Designing a minibinder against a DUF1845 protein

The target is a DUF1845 domain-containing protein from Pseudomonadota, and the sequence used here may be just one domain of it. Its binding site combines a largely hydrophobic helical surface with neighboring loops and a bit of strand, with charged side chains among the nonpolar ones.

Target sequence: MVAAQHPQELEAPLGAPQPSTSNSGLKPIARLVGENRIKRIVPETAASAQVTYSSVYVRDFLRSAYNFCSSKFSVARSGKTRALDEKFREAELWFEKAIAWHANKSQTPIPIETDTVEVQVTHPLSGRLIRLLNQHDRLFALAIFARVANSISALEFEGTMKVAGSKIASIHQSCIPDNDRFAADGAQDGDTPAG

The starting design is a 75-residue minibinder: SENARAIKEILKSGGVLDFAQADKVFAAYREAKAKNPGKQGEIRELLRKILQALGRYEPPADEVLRQLLEFVEQQ

Co-folded model of the target and the binder:
């Protein structure tokens, strides 16, 4: 099973990074399913944080999905909390390895302009999600510069960014109630990585 | 050259709209850099503008691509 020819991940490479115009007809901050439940979601003592981003992908996630995820972290039951923690550990390890691998493939990346947005940090998992979004931006900068330097193939770049997006999307999907099936140990039916 | 042709075709088609076109611009950048060792700073600045636009899911400005084309066509 362990094949040295795999670049950094055992997961199959997939298509290009997710395109997003961010300006399309969706509101920047998604409304939560079951609006009658919103009243108990955000504690008044939640800390504010300034989050720096460089890409439209991260901006759009912060505007449209972050508050939903953050609110769901605050009310997650033990089975979902375990599933989220496992998804976070998987994603964090994957991003760390991918970043290290791409840092070895290119010269120092060219700085890309950043911007900021203020968000509420309502739960420790909210802070972990923000850190993953920062890692996504860092990986994008390293990977695209590696592609520019011809140190990785177009297929490798596209596959890397698709997996990066899927790691974050998997956390977002785990926040959606009634459409997932988690065992008490956190295993997710049909979405279990097989490698 | 093939890279010069690719940039001209991209300019005609409305700019960089997908990664396949962006990848052709990267190939043109590598050729421009190789042909112009004394102009490395200027060529890196063009790359910075290209990457900035791509990170925002925007086409790079036509003028940036035209300046890159000039370096690719350097004799």
């Amino acid at each position: 099973m362990v094949a040295a020819q795999h670049p950094q991940e055992l997961e199959a490479p997939l298509g290009a990074p997710q395109p997003s115009t961010s300006n399309s007809g969706l509101k920047p901050i998604a409304r939560l399913v079951g609006e009658n439940r919103i009243k108990r979601i955000v504690p008044e003592t939640a800390a504010s944080a300034q989050v720096t981003y460089s890409s439209v992908y991260v901006r759009d996630f912060l505007r449209s999905a972050y508050n939903f995820c953050s609110s769901k972290f605050s009310v997650a039951r033990s089975g979902k909390t375990r599933a989220l923690d496992e998804k976070f550990r998987e994603a964090e390890l994957w991003f760390e390895k991918a970043i290290a691998w791409h840092a070895n493939k290119s010269q120092t990346p060219i700085p890309i302009e950043t911007d900021t947005v203020e968000v509420q940090v309502t739960h420790p998992l909210s802070g972990r999600l923000i850190r993953l979004l920062n890692q996504h931006d860092r990986l994008f900068a390293l990977a695209i510069f590696a592609r520019v330097a011809n140190s990785i193939s177009a297929l490798e770049f596209e596959g890397t960014m698709k997996v990066a997006g899927s790691k974050i999307a998997s956390i977002h999907q785990s926040c959606i109630p009634d459409n997932d099936r988690f065992a008490a140990d956190g295993a997710q039916d049909g979405d279990t990585p097989a490698g | 050259s093939e890279n010069a042709r690719a940039i001209k075709e991209i300019l005609k088609s409305g700019g960089v709209l997908d990664f396949a076109q962006a990848d052709k611009v990267f190939a043109a950048y590598r050729e421009a850099k190789a042909k112009n060792p004394g102009k490395q700073g200027e060529i890196r600045e063009l790359l910075r503008k290209i990457l900035q636009a791509l990170g925002r899911y925007e086409p790079p400005a036509d003028e940036v691509l035209r300046q890159l084309l000039e370096f690719v066509e350097q004799q």

The binder's second helix lies against the target from Ile144 to Glu158, around Arg147. Its third helix shares the target's Ile144 and Val148, and also reaches the Ile110 to Glu113 loop and Val56.

All structures and outcomes here are computational predictions, not experimental measurements. Each mutant is made from, and compared with, the working design, meaning the best one so far.

Mutant 1. Leu54Phe, in the binder's third helix, is disfavored by the calculation. The leucine has no steady contact with the target, and the phenylalanine only grazes target Ile144. Binder Leu51 gains a contact with target Ile112, so the contacts alone do not explain the setback. Leu54 stays.

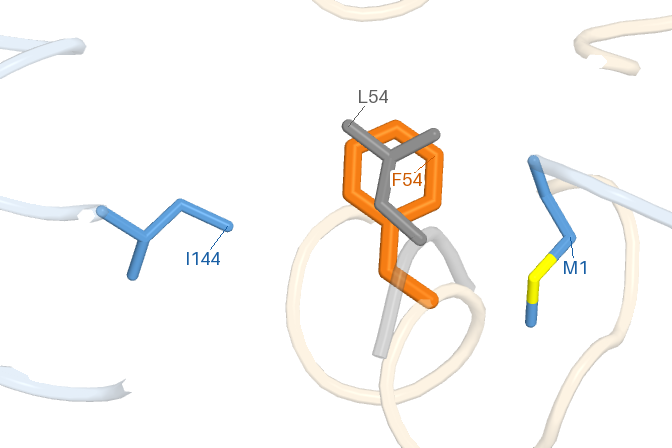
Leu54Phe, with the old side chain in gray, the new one in orange, and target residues Met1 and Ile144 in blue. The close-ups each come from a single predicted structure, whose polar contacts are dashed; the text goes by what most predictions agree on, which may be fewer bonds.

Mutant 2. Leu47Ile, also in the third helix, is favored by the calculation and joins the working design. Leucine rests against target Ile110, Phe145 and Val148, whereas isoleucine keeps only Val148. However, binder Leu51 now reaches Val148 too. Isoleucine branches closer to the backbone, and that shape may let the neighboring turn of helix settle better on this hydrophobic patch.

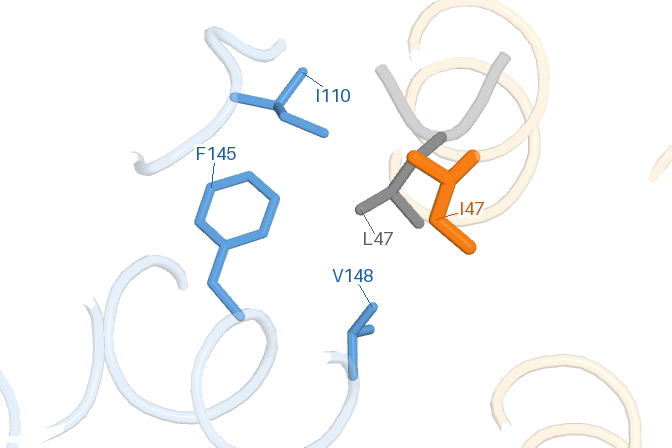
Leu47Ile with target Ile110, Phe145 and Val148.

Mutant 3. Next is Leu54Ala, which the calculation strongly disfavors. Neither side chain touches the target consistently, but binder Gln52 loses its hydrogen bond to the backbone of target Glu113. Leucine's bulk may help position the third helix, a job alanine is too small to do.

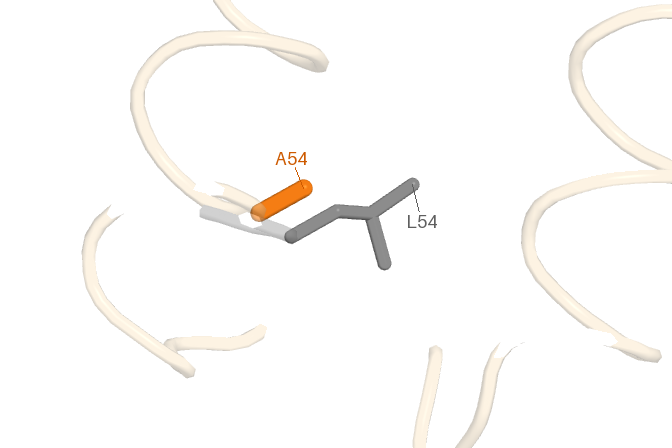
Leu54Ala, with no target residue close enough to be drawn.

Mutant 4. Arg30Val, in the second helix, is heavily disfavored. The arginine hydrogen-bonds to the backbone of target Arg147 and Val148 and leans on Asn150, despite the like charge of Arg147 nearby. With valine, the binder cannot be placed on the target with confidence. A short nonpolar side chain offers no hydrogen bonds, which is a likely cause.

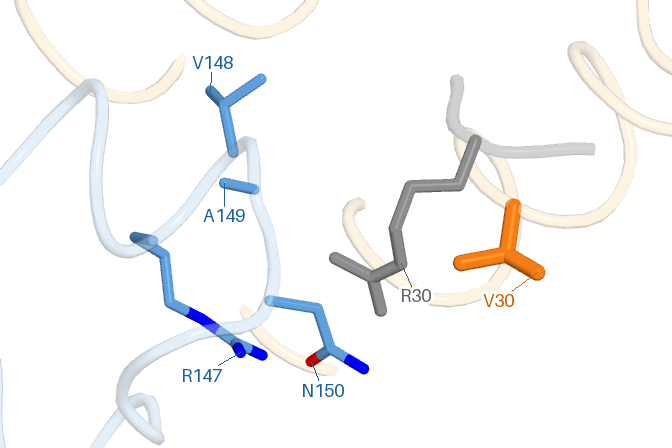
Arg30Val with target Arg147, Val148, Ala149 and Asn150.

Mutant 5. Arg30Met is strongly disfavored as well, and again no reliable binding arrangement emerges. Methionine is long and flexible, but cannot donate arginine's hydrogen bonds to the target backbone. Taken with valine, it suggests that this position needs the polar, charged tip and that reach alone is insufficient.

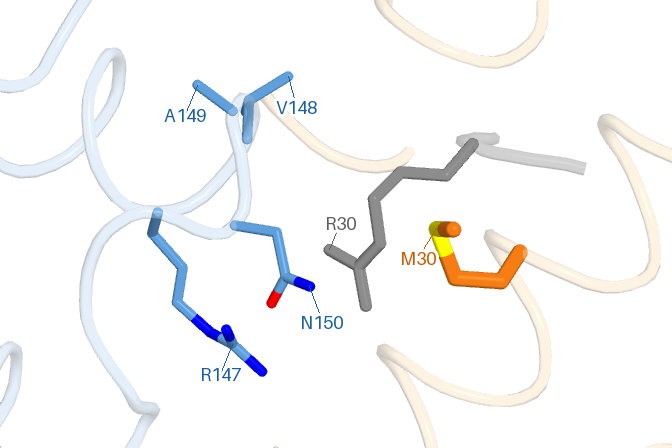
Arg30Met beside target residues Arg147 through Asn150.

Mutant 6. For Phe19Glu, in the second helix, the calculation is strongly unfavorable. The phenylalanine ring nestles among target Arg147, Ala154, Phe157 and Glu158, while the glutamate mutant has no dependable placement. Losing the ring and bringing a negative charge toward Glu158 could both contribute.

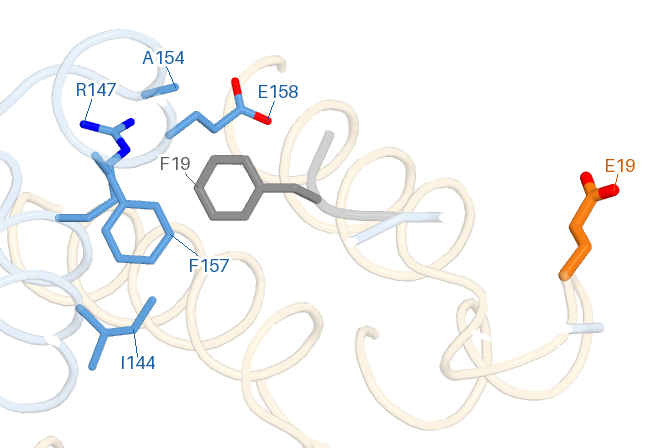
Phe19Glu laid onto the earlier design's pose, with target Ile144, Arg147, Ala154, Phe157 and Glu158.

Mutant 7. Asp23Leu, one turn along the same helix, is disfavored by a wide margin. The aspartate forms a salt bridge with target Arg147 that leucine cannot make, and the mutant's position on the target is uncertain. The negative charge may also make it easier for binder Arg30 to sit so near that target arginine.

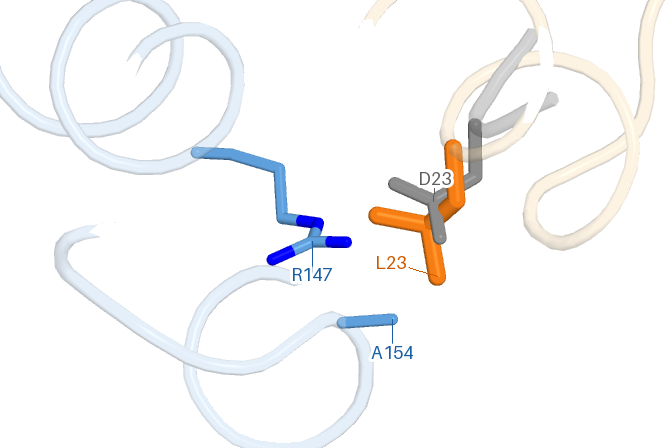
Asp23Leu laid onto the earlier design's pose, with target Arg147 and Ala154.

Mutant 8. Phe19Ala is also strongly disfavored. In place of the ring's broad contact with target Arg147, Ala154, Phe157 and Glu158, alanine merely brushes Glu158, and the binder shifts. No charge is added this time, so losing the large hydrophobic side chain appears costly in itself.

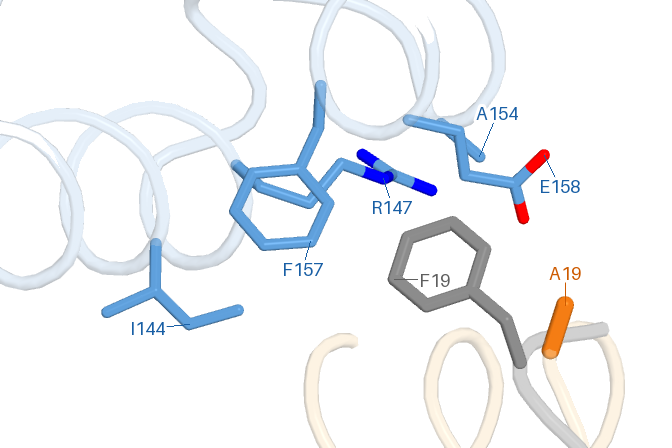
Phe19Ala with target Ile144, Arg147, Ala154, Phe157 and Glu158.

Mutant 9. Gln52Phe, in the third helix, is disfavored by the calculation. Glutamine lies against target Ile112 and Glu113 and hydrogen-bonds to both the backbone and the side chain of Glu113. Phenylalanine still touches Glu113 but loses the rest. This part of the loop seems to suit an amide better than a nonpolar ring.

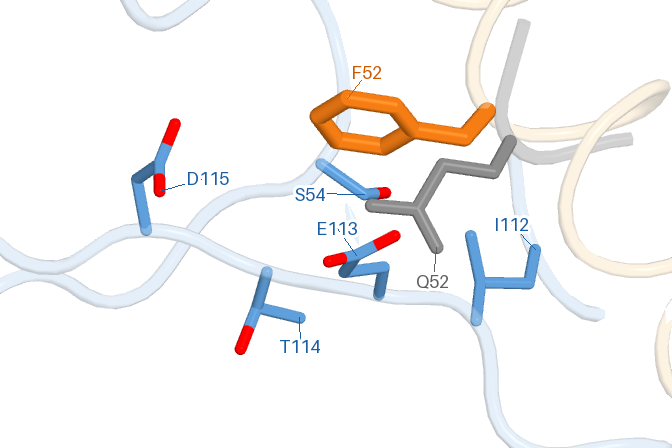
Gln52Phe with target Ser54, Ile112, Glu113, Thr114 and Asp115.

Mutant 10. Ile47Val comes out disfavored. Both side chains contact target Val148, so no lost partner accounts for the difference. Valine keeps the branch near the backbone but is one carbon smaller, and may fill the space less well.

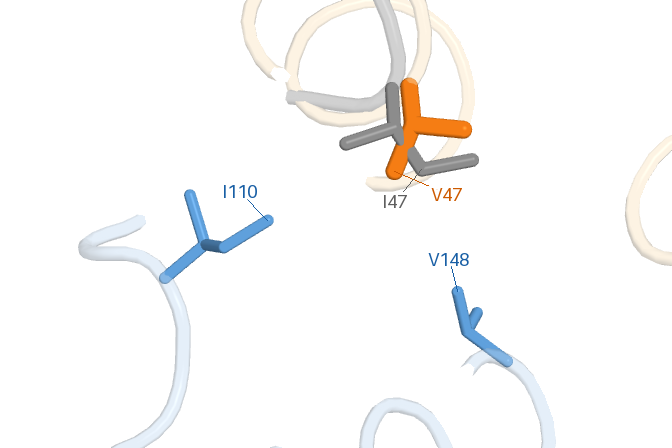
Ile47Val with target Ile110 and Val148.

Mutant 11. Gly55Met, near the end of the third helix, is strongly favored by the calculation. Glycine offers only a backbone hydrogen bond to the backbone of target Val56. Methionine keeps that bond and extends a side chain against target Ser54, Ser55, Ile112 and Phe140, probably filling space that glycine leaves empty. Elsewhere, binder Arg48 gains target Pro111 and binder Leu51 gains target Ile110, while binder Ile47 eases off target Val148. The working design now carries both Leu47Ile and Gly55Met.

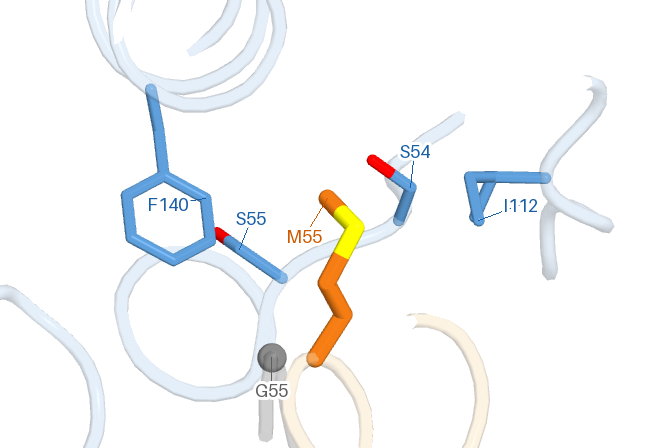
Gly55Met with target Ser54, Ser55, Ile112 and Phe140.

Mutant 12. Phe19Glu, now made alongside Met55, is again heavily disfavored. Without the ring against target Arg147, Ala154, Phe157 and Glu158, the calculation finds no convincing way to seat the binder. The added packing on the third helix apparently cannot compensate for this change on the second.

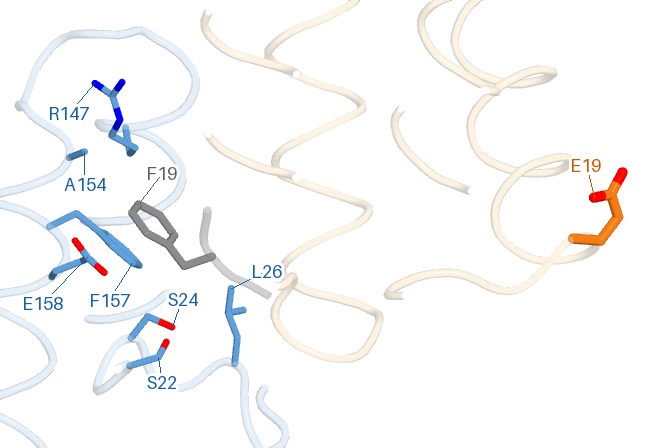
Phe19Glu laid onto the earlier design's pose, with target residues including Arg147, Ala154, Phe157 and Glu158.

Mutant 13. Lys33Met, in the second helix, is disfavored. Neither residue has a lasting target contact, yet binder Leu51 loses target Ile110 and binder Arg56 loses its salt bridge to target Asp115. The effect looks indirect, and the contacts do not show how it reaches the third helix.

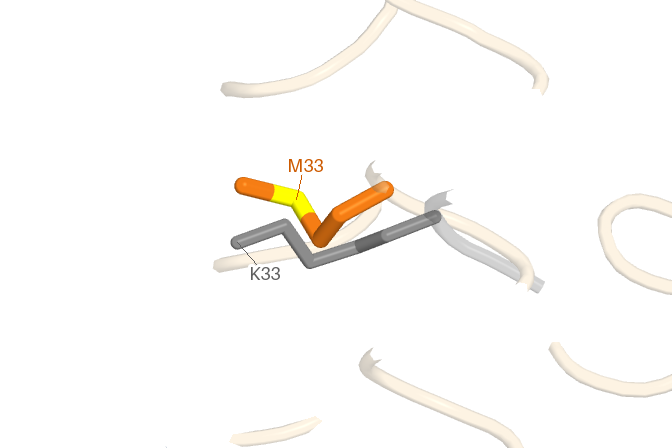
Lys33Met, with no target residue near enough to be drawn.

Mutant 14. Ile47Leu restores the starting residue, and the calculation strongly disfavors it. Isoleucine here only skims target Ile110 and Val148. Leucine presses against both, and binder Arg44 also gains Ile110. But binder Phe19 loses target Ala154 and Glu158, and binder Leu51 loses Ile110. In keeping with mutant 2, leucine's closer local contact may come at the expense of how the whole binder sits.

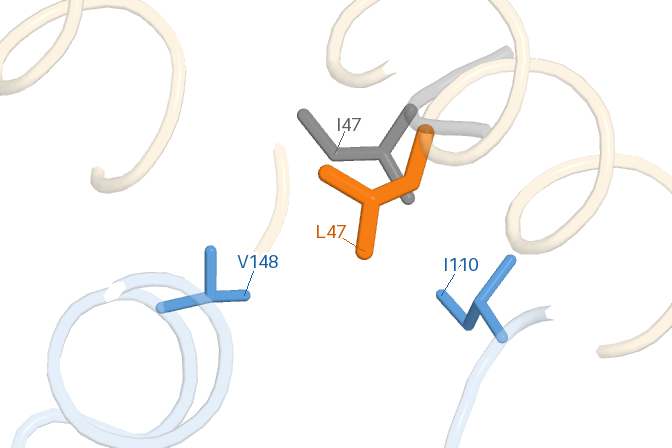
Ile47Leu with target Ile110 and Val148.

Mutant 15. Arg56Ser, at the end of the third helix, is disfavored by the calculation. Arginine forms salt bridges with target Glu113 and Asp115, whereas serine makes only glancing contact with target Ser54 and Val56. Binder Met55 also loses target Ser55, although binder Ile47 regains target Val148. The acidic pair likely prefers a long, positively charged partner.

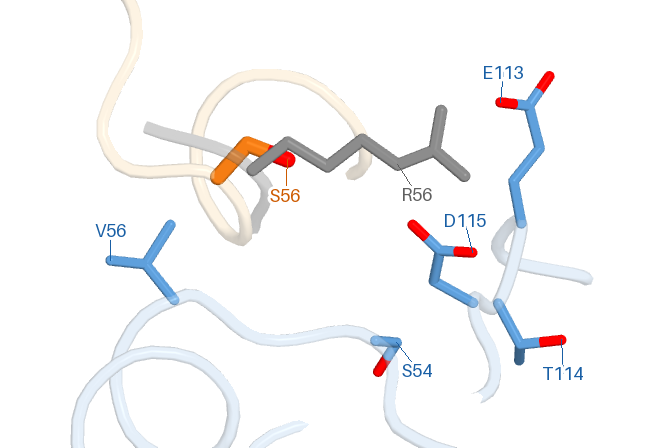
Arg56Ser with target Ser54, Val56, Glu113, Thr114 and Asp115.

Mutant 16. Leu54Phe, this time with Ile47 and Met55 present, is neither clearly favored nor disfavored. Unlike leucine, the ring settles against target Phe140 and Ile144, and binder Arg44 gains target Ile110. Meanwhile binder Met55 loses target Ser55, and binder Arg56 loses its salt bridge to target Glu113. Gains and losses may cancel, and the contrast with mutant 1 suggests that this change depends on its neighbors. The working design keeps Leu54.

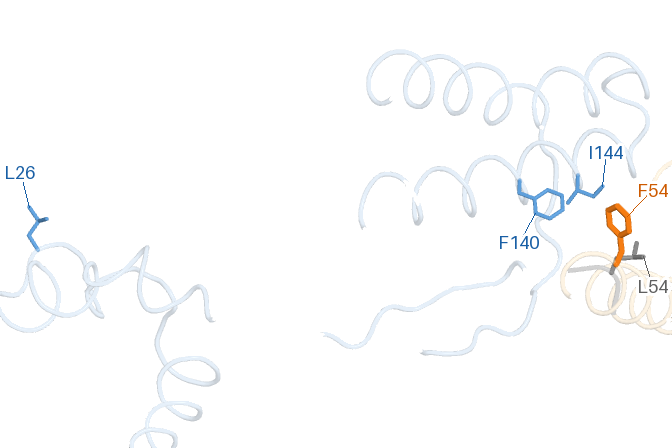
Leu54Phe with target Leu26, Phe140 and Ile144.

The best design overall is mutant 11, which carries Leu47Ile and Gly55Met. The calculation strongly favors it over the start and predicts its interface with confidence.

Final sequence: SENARAIKEILKSGGVLDFAQADKVFAAYREAKAKNPGKQGEIRELIRKILQALMRYEPPADEVLRQLLEFVEQQ

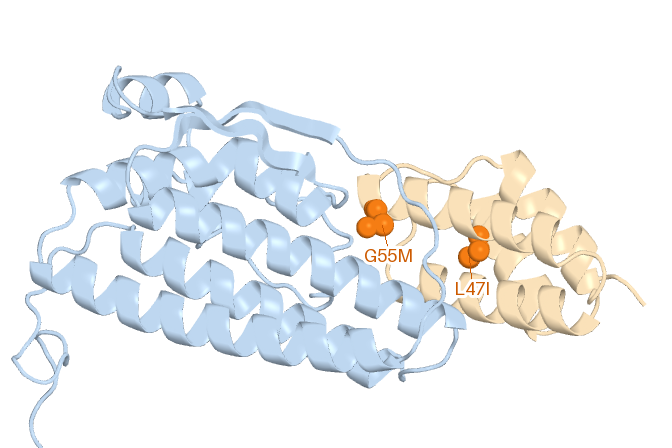
The whole final complex, with the target in pale blue, the binder in pale orange, and side chains that differ from the start as orange spheres.

On the binder's second helix, the predictions favor surrounding target Arg147 with complementary chemistry. That means a large aromatic ring at position 19, an aspartate at 23 for the salt bridge, and an arginine at 30 to hydrogen-bond with the target backbone. Binder Phe26 and Tyr29 cover target Val148 in the model, though neither is varied here.

On the third helix, they favor methionine at 55 to reach target Ile112 and Phe140, and isoleucine over leucine or valine at 47, one turn from the broad hydrophobic contact of binder Leu51. Polar partners suit the target's acidic stretch: glutamine at 52 for Glu113, and arginine at 56 for Glu113 and Asp115.

The predictions argue against shrinking or charging binder position 19, putting hydrophobic residues at 23, 30 or 52, and trading the arginine at 56 for a small neutral residue. They also favor keeping bulk at 54 and lysine at 33, even though neither Leu54 nor Lys33 steadily touches the target.